The target is an Lrp/AsnC ligand binding domain-containing protein from a Chloroflexota bacterium, possibly just one domain of it.

Its sequence: MATKAYVLLTTEPAKTKAIIAKMTKVPGVREANEVLGPYDVVLELEIERLEEMTDILRKSIRPVDGVLSTLTCVTMKPV

The binder is an antibody Fv that starts as: VH: QVQLQQSGTELKKPGASVKISCKATGYTFTRYVMEWIKQRPGHGLEWIGEIRPSNGKTNYNENFKGKATFTANTSSNTVYMQLSSLTSEDSAVYYCARLEPPFSLGYWGQGTLVTVSA VL: DIVMTQSQKFMSTSVGDRVSVTCKASQNIENYLAWYQEKPGQSPKTLIYSAKDRASGVPDRFTGSASGTDFTLTITNVQSEDLAEYFCQQGYGDTSTFGGGTKLEIK

In silico complex, binder last:
Amino acid sequence: MATKAYVLLTTEPAKTKAIIAKMTKVPGVREANEVLGPYDVVLELEIERLEEMTDILRKSIRPVDGVLSTLTCVTMKPV
Amino acid sequence: QVQLQQSGTELKKPGASVKISCKATGYTFTRYVMEWIKQRPGHGLEWIGEIRPSNGKTNYNENFKGKATFTANTSSNTVYMQLSSLTSEDSAVYYCARLEPPFSLGYWGQGTLVTVSA
Amino acid sequence: DIVMTQSQKFMSTSVGDRVSVTCKASQNIENYLAWYQEKPGQSPKTLIYSAKDRASGVPDRFTGSASGTDFTLTITNVQSEDLAEYFCQQGYGDTSTFGGGTKLEIK
Repeated sequence: MATKAYVLLTTEPAKTKAIIAKMTKVPGVREANEVLGPYDVVLELEIERLEEMTDILRKSIRPVDGVLSTLTCVTMKPV
Repeated sequence: QVQLQQSGTELKKPGASVKISCKATGYTFTRYVMEWIKQRPGHGLEWIGEIRPSNGKTNYNENFKGKATFTANTSSNTVYMQLSSLTSEDSAVYYCARLEPPFSLGYWGQGTLVTVSA
Repeated sequence: DIVMTQSQKFMSTSVGDRVSVTCKASQNIENYLAWYQEKPGQSPKTLIYSAKDRASGVPDRFTGSASGTDFTLTITNVQSEDLAEYFCQQGYGDTSTFGGGTKLEIK
């Protein structure tokens, strides 16, 4: 069963556009949007298993040059 | 097993159009970007562009804007490339390939030969 | 527009030799570089991804290296089956480009 997750990024300002271009190509990432606020980019992900989330973060998000921090929010199922 | 199966050889006249298909099996189709590559004899590989099947977003090589158009059908797990206003310059083998993060084309279709001649 | 230059169009070598295929990017592309092998009559095959990482099933005599914008595919102990054309590709941003290719011939 697929689960929706959000990953909030802080980024080096000069690299944000390049980061978005890279993130839109990551498997499981449905959207990557630059935002105003305490974070610079919001990623919307569809994940199938929890271990997939850690793999995506470790291999495809955190290593990207200019990504300074990540905050992951996994959605709760509706009641 | 990831497989990309392309449509067969096309013989066309100048000025016509052609639509090449690339059917994907063995993975969740909407999760991966699909790229298109042109190979003319003696000219190496040329990136045409890419499509994300989940939302239809495309990126094109500037040299192919107006020439190539990508679409995807998620119910049949198939991407398409249409080439318009064909000339002899469009005679080539065309490949689809799946983009692997962080970066490579890990799976390639078998190629589709397009021949444009009067 | 990122240009990828493979300055050597043709290279000749012998079985057992060591050969290096080079590729230069026109700007910083980080590690968003792949190397492909295309043998006659076959689709291209990924050898190296992320500039340095060997793809599954690729012999360890193929290695990728990088220094700034200069990228190198090194083949040690060249075998007759390495007769192929070798291409680099960058995927740094929204668009991508290939190098012009290097044909490796085995004497």

The site spans helices, strands and loops. It offers lysines (K22, K25, K59), acidic side chains (E48, E52, D65) and nonpolar loop residues (V26, P27, P63, V64). Binder residues always carry a VH or VL, and the rest belong to the target. Numbering runs sequentially along each chain, without an antibody scheme.

At the start, VH E50 forms a salt bridge with K25, VH R31 with E52, and VL E30 with K22. Each step makes one or more swaps in the best design so far, called the parent. All structures and binding effects here are inferred by computation, not observed in experiments.

What does VL E30D do? The CDR-L1 glutamate pairs with K22 while resting against the like-charged D65. Predicted binding is about the same, so the parent stays. The shorter aspartate stops packing on D65 but keeps both the salt bridge and the nearby like charge, probably leaving the electrostatic balance intact.

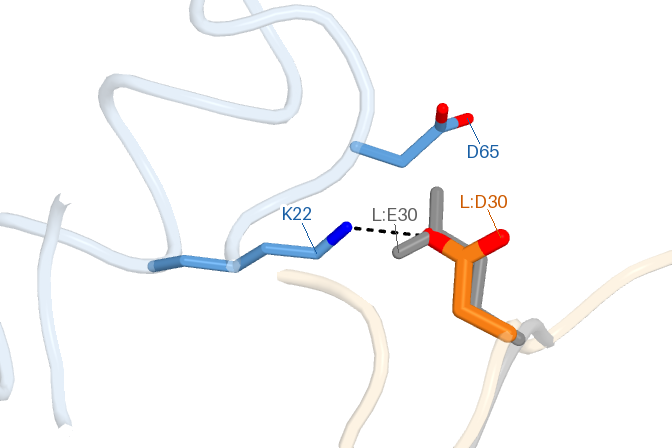
VL E30D beside K22 and D65, with the old side chain gray, the new one orange and target residues blue. These views use one predicted model apiece and draw its polar contacts as dashes; the text follows the consensus of the predictions, so the two can differ.

What about lengthening an acid, with VL D94E? This CDR-L3 aspartate hydrogen bonds to K25 through its backbone. The swap comes out level in the prediction and is dropped. The bond persists, as one might expect when the main chain makes it, and VH N55 adds a hydrogen bond to the backbone of R30 without evident benefit.

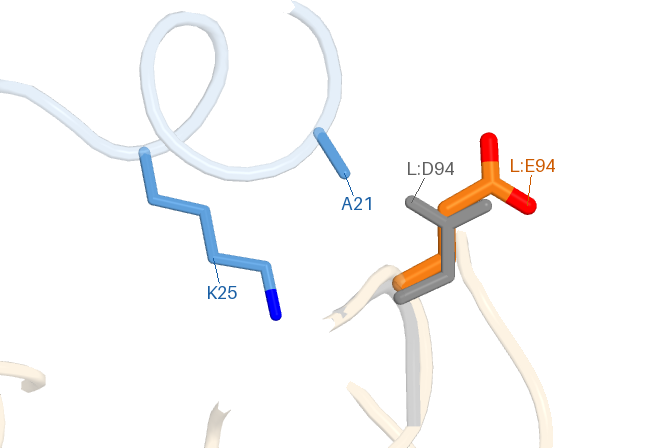
VL D94E with target residues A21 and K25.

Does the charge reversal VH K57D matter? The CDR-H2 lysine only grazes T24. The swap is expected neither to help nor to hurt, and the parent stands. Aspartate finds no lasting contact, and VH R52 loses its hydrogen bond to the V26 backbone. The position seems too peripheral for its charge to count.

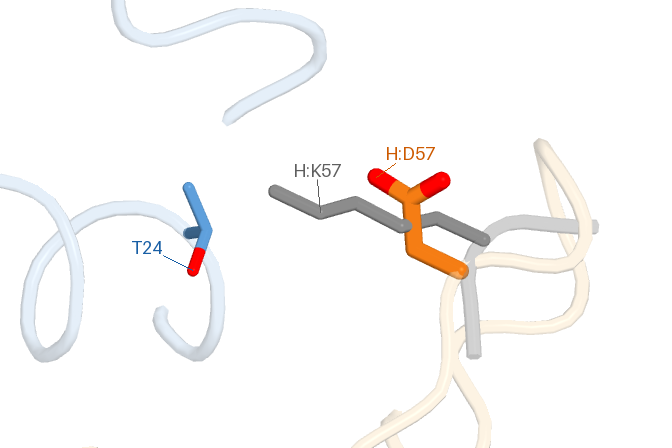
VH K57D near target T24.

How do VH L99R, VL Y32W and VL D94G fare together? The leucine packs against K25, the tyrosine lies on K22, and the aspartate's backbone bonds to K25. The trio is predicted to impair binding severely and is discarded. The model cannot place the binder reliably, so there are no new contacts to read. An arginine beside K25 could be repelled, but no single swap can be blamed.

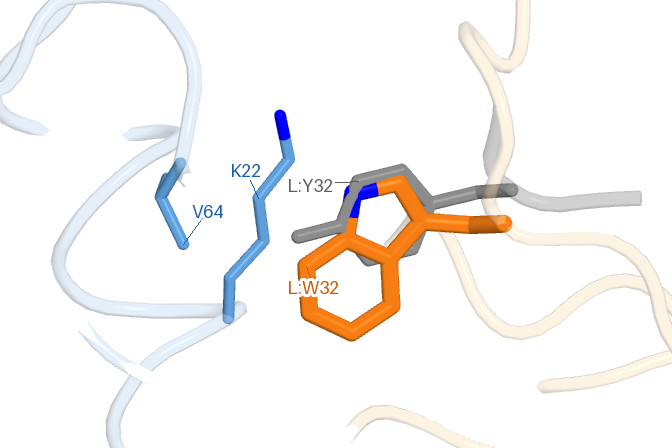
VL Y32W, one of this step's swaps, with K22 and V64.

What happens when VL G93Y adds a ring to CDR-L3? The glycine makes a backbone hydrogen bond to K25. The prediction hardly moves, and glycine stays. Tyrosine preserves that bond and leans on A18, so there appears to be room here but little reward for filling it.

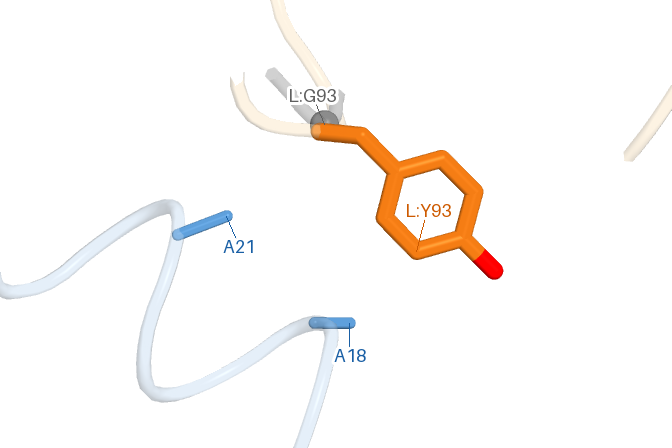
VL G93Y with target residues A18 and A21.

How does the interface take VH R52H? This CDR-H2 arginine hydrogen bonds to the backbone of T24, V26 and V29. The variant ties with the parent in the prediction and is not kept. Histidine merely brushes T24 and V29, and VH E50 stops packing on K25. The arginine's bonds apparently contribute less than their appearance suggests.

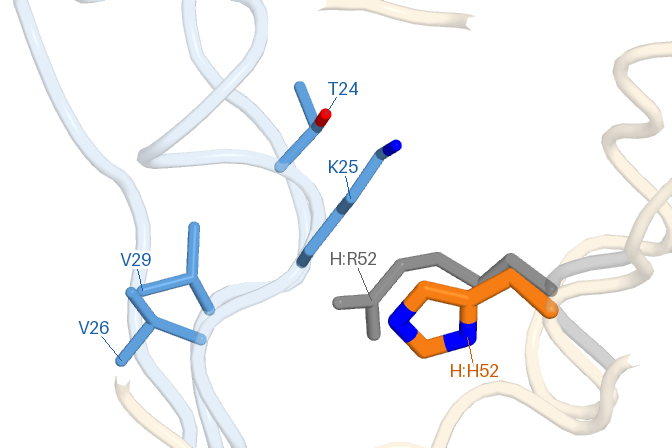
VH R52H beside T24, K25, V26 and V29.

What comes of combining VH R31S, VH E50A and VH N59F? The arginine pairs with E52 and bonds to the E46 backbone, the glutamate pairs with K25, and the asparagine just reaches K25. This set comes out far behind in the prediction and is dropped. No trustworthy pose emerges. Removing charged partners of the target is a plausible cause, though the step cannot separate the swaps.

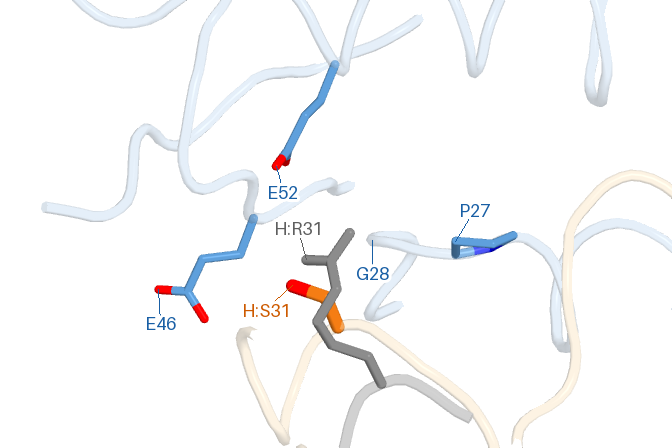
VH R31S, one of this step's swaps, with P27, G28, E46 and E52.

What if CDR-H3 becomes more polar through VH L99Q? The leucine sits against K25. The swap is expected to hurt, so leucine remains. Glutamine still touches K25, but VH E50 loses its packing there, VL D94 its backbone bond to K25, and VL E30 its packing on D65. A nonpolar neighbor may better suit the lysine's hydrocarbon stem.

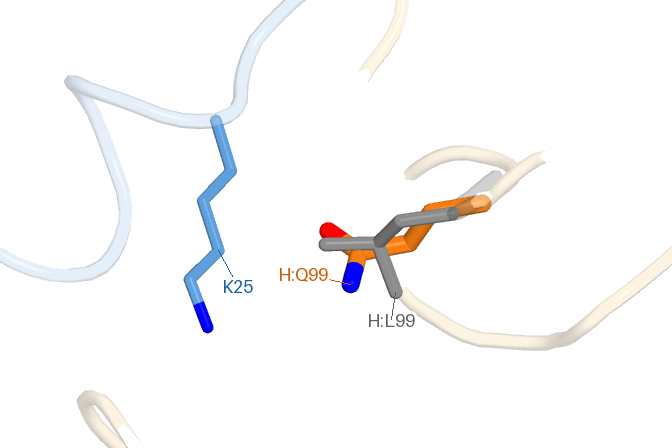
VH L99Q next to target K25.

Does VH E100D, one position along, make a difference? This glutamate has no persistent contact with the target. The swap is predicted to improve binding, and the variant becomes the parent. Aspartate has no such contact either, but VH F103 now packs against K22 and K25, and VH R31 gains a backbone-to-backbone hydrogen bond with G28. Meanwhile, K22 loses its salt bridge to VL E30 and its packing with VL Y92, and K25 loses its bond to VL G93. The effect looks indirect, perhaps a change in how CDR-H3 settles.

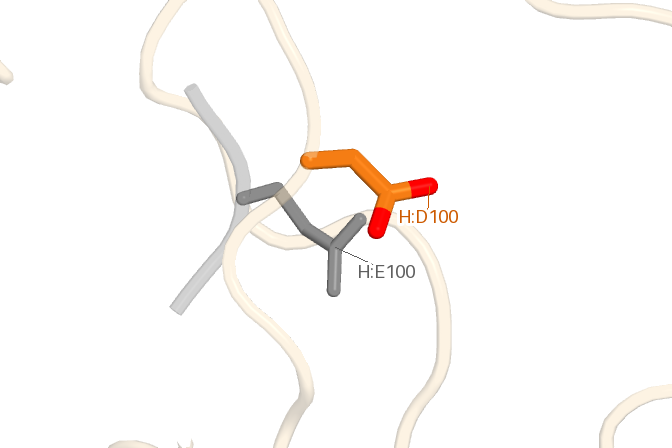
VH E100D, with no target residue close enough to draw.

What does removing a hydroxyl with VL Y32F do? The CDR-L1 tyrosine rests on K22. Phenylalanine comes out ahead in the prediction and joins VH E100D in the parent. Its ring lies on P63 and V64 instead, while VH P101 and VL Y49 gain packing on K59 and VL Y92 hydrogen bonds to D65. A fully nonpolar ring probably fits the proline and valine patch more comfortably.

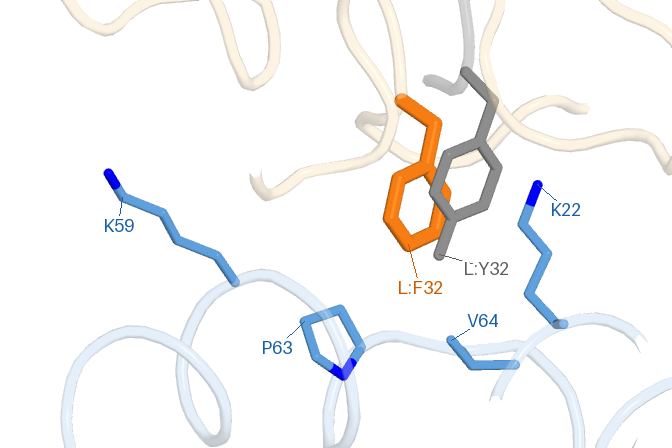
VL Y32F with K22, K59, P63 and V64.

How about another acid near K25, through VH N59E? The asparagine makes only glancing contact with that lysine. No real change in binding is predicted, and the parent holds. The glutamate forms a salt bridge with K25 while VL D94 loses its own, so the lysine seems simply to trade partners.

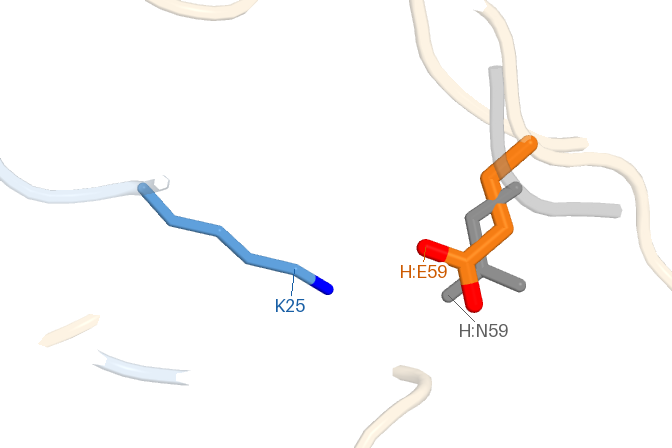
VH N59E beside target K25.

What follows from VL G91K? The glycine's backbone hydrogen bonds to K22. This swap is predicted to impair binding and is left out. The bond survives and VL F32 picks up K22, but VH R31 loses its bond to G28, VH P101 its packing on K59, and VH F103 its packing on K25. A long, positive side chain near K22 may nudge VH out of position.

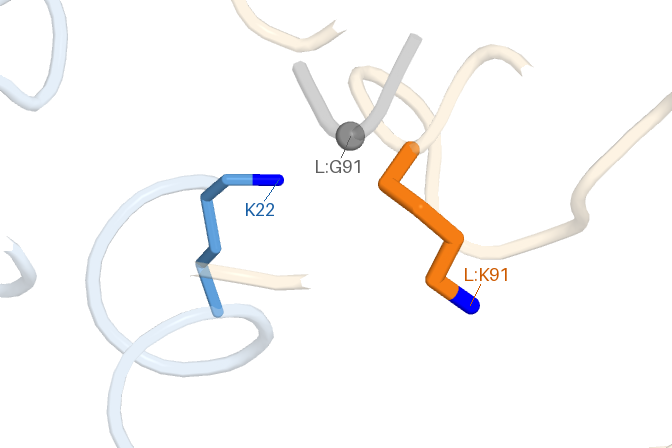
VL G91K beside target K22.

Where do VH T28I, VL F32R and VL Y92F lead? The threonine hydrogen bonds to E48, and the phenylalanine covers P63 and V64. The tyrosine packs against and hydrogen bonds to D65, with its backbone bonded to K22. Together the swaps are expected to hurt badly, and none is kept. The pose shifts, leaving isoleucine on E48, arginine on K22 and the new phenylalanine on A18 and K22. Some earlier contacts return, including the VL E30 salt bridge, but VH R31, VH P101 and VH F103 each lose packing. Lost hydrogen bonds and the vacated nonpolar patch could both contribute.

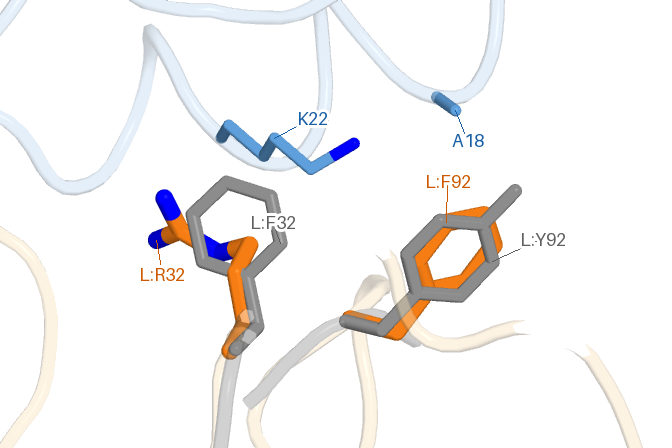
VL Y92F and VL F32R with A18 and K22, the old binder overlaid on the new pose.

What does VH R31V do by itself? In the current parent, this CDR-H1 arginine forms salt bridges with E48 and E52 and bonds to the backbones of G28 and E46. Valine falls far behind in the prediction, so arginine stays. The valine keeps the main-chain bond to G28 and touches P27, but offers the acids nothing, which likely explains the drop. VL D94 also loses its salt bridge with K25.

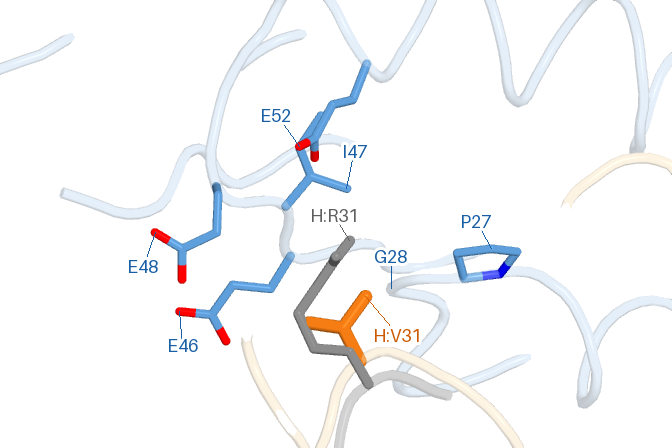
VH R31V with P27, G28, E46, I47, E48 and E52.

And VH E50M? The CDR-H2 glutamate lies along K25 and pairs with its charge. Methionine is predicted to impair binding sharply and is rejected. It scarcely meets K25, and more distant contacts go too, including VH P101 on K59 and VH F103 on V64. The salt bridge probably helps position the wider interface, a job that similar length without charge cannot do.

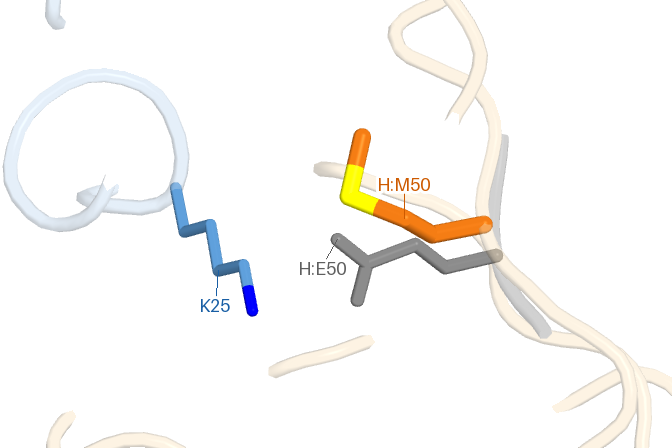
VH E50M next to target K25.

How does VH F103Q play out? This CDR-H3 ring nestles among K22, K25, V26, S60 and V64. The swap is expected to hurt a great deal, and the parent is unchanged. Glutamine only skims K22 and K25. VH P101 and VH P102 come off K59 and VL F32 leaves P63, although VL F32 and VL Y92 gain packing on K22. A flexible amide is presumably a poor filler for a hollow lined with valines and lysine stems.

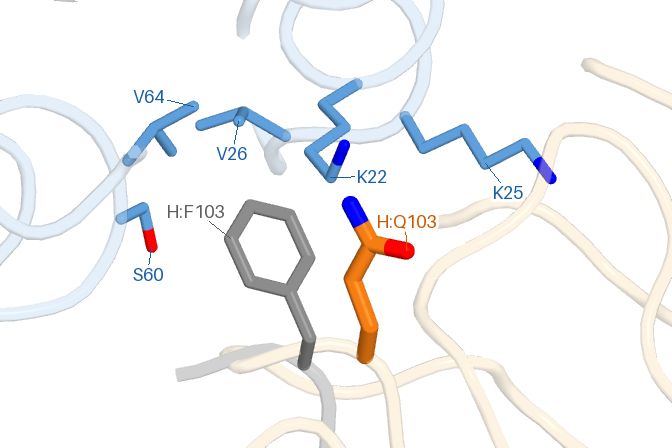
VH F103Q among K22, K25, V26, S60 and V64.

What do VH S54Y, VL E30R and VL K52S do as a set? Neither the serine nor the lysine engages the target consistently, and the glutamate sits against the like-charged D65. The set is predicted to improve binding and is carried forward. The new arginine forms a salt bridge with D65 and hydrogen bonds to the P63 backbone, the tyrosine packs on the target's R30, and VL S52 has no stable contact. VH R31 and VH R52 add packing on G28 and T24, respectively. Turning repulsion into attraction at D65 is an appealing explanation, but none of these swaps is tested alone.

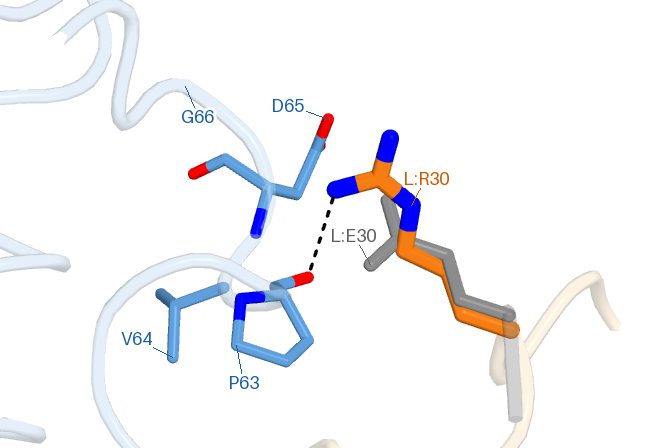
VL E30R, one of this step's swaps, with P63, V64, D65 and G66.

That variant is the best design overall. It carries VH S54Y, VH E100D, VL E30R, VL Y32F and VL K52S, and comes out far ahead of the start in the prediction, with a confidently modelled interface.

Its sequence: VH: QVQLQQSGTELKKPGASVKISCKATGYTFTRYVMEWIKQRPGHGLEWIGEIRPYNGKTNYNENFKGKATFTANTSSNTVYMQLSSLTSEDSAVYYCARLDPPFSLGYWGQGTLVTVSA VL: DIVMTQSQKFMSTSVGDRVSVTCKASQNIRNFLAWYQEKPGQSPKTLIYSASDRASGVPDRFTGSASGTDFTLTITNVQSEDLAEYFCQQGYGDTSTFGGGTKLEIK

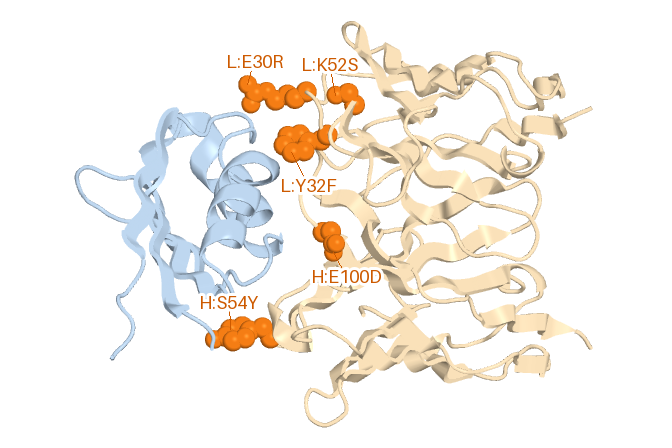
The final complex, with the target pale blue, the binder pale orange and side chains that differ from the start as orange spheres.

For this target, the predictions favor a nonpolar center flanked by matched charges. The clearest requirements are a large hydrophobic ring at VH 103 among K22, K25, V26 and V64, an acid at VH 50 for K25, and an arginine at VH 31 for E48 and E52. Around them, the predictions prefer leucine at VH 99, the shorter acid at VH 100, and phenylalanine at VL 32 over P63 and V64. Arginine at VL 30 facing D65 and tyrosine at VH 54 on the target's R30 are supported only as part of a set.

Extra contacts from VH 59 or VL 93 bring no predicted gain. The changes to avoid are neutralizing VH 31 or VH 50, making VH 99 or VH 103 polar, and placing a lysine at VL 91 beside the target's K22.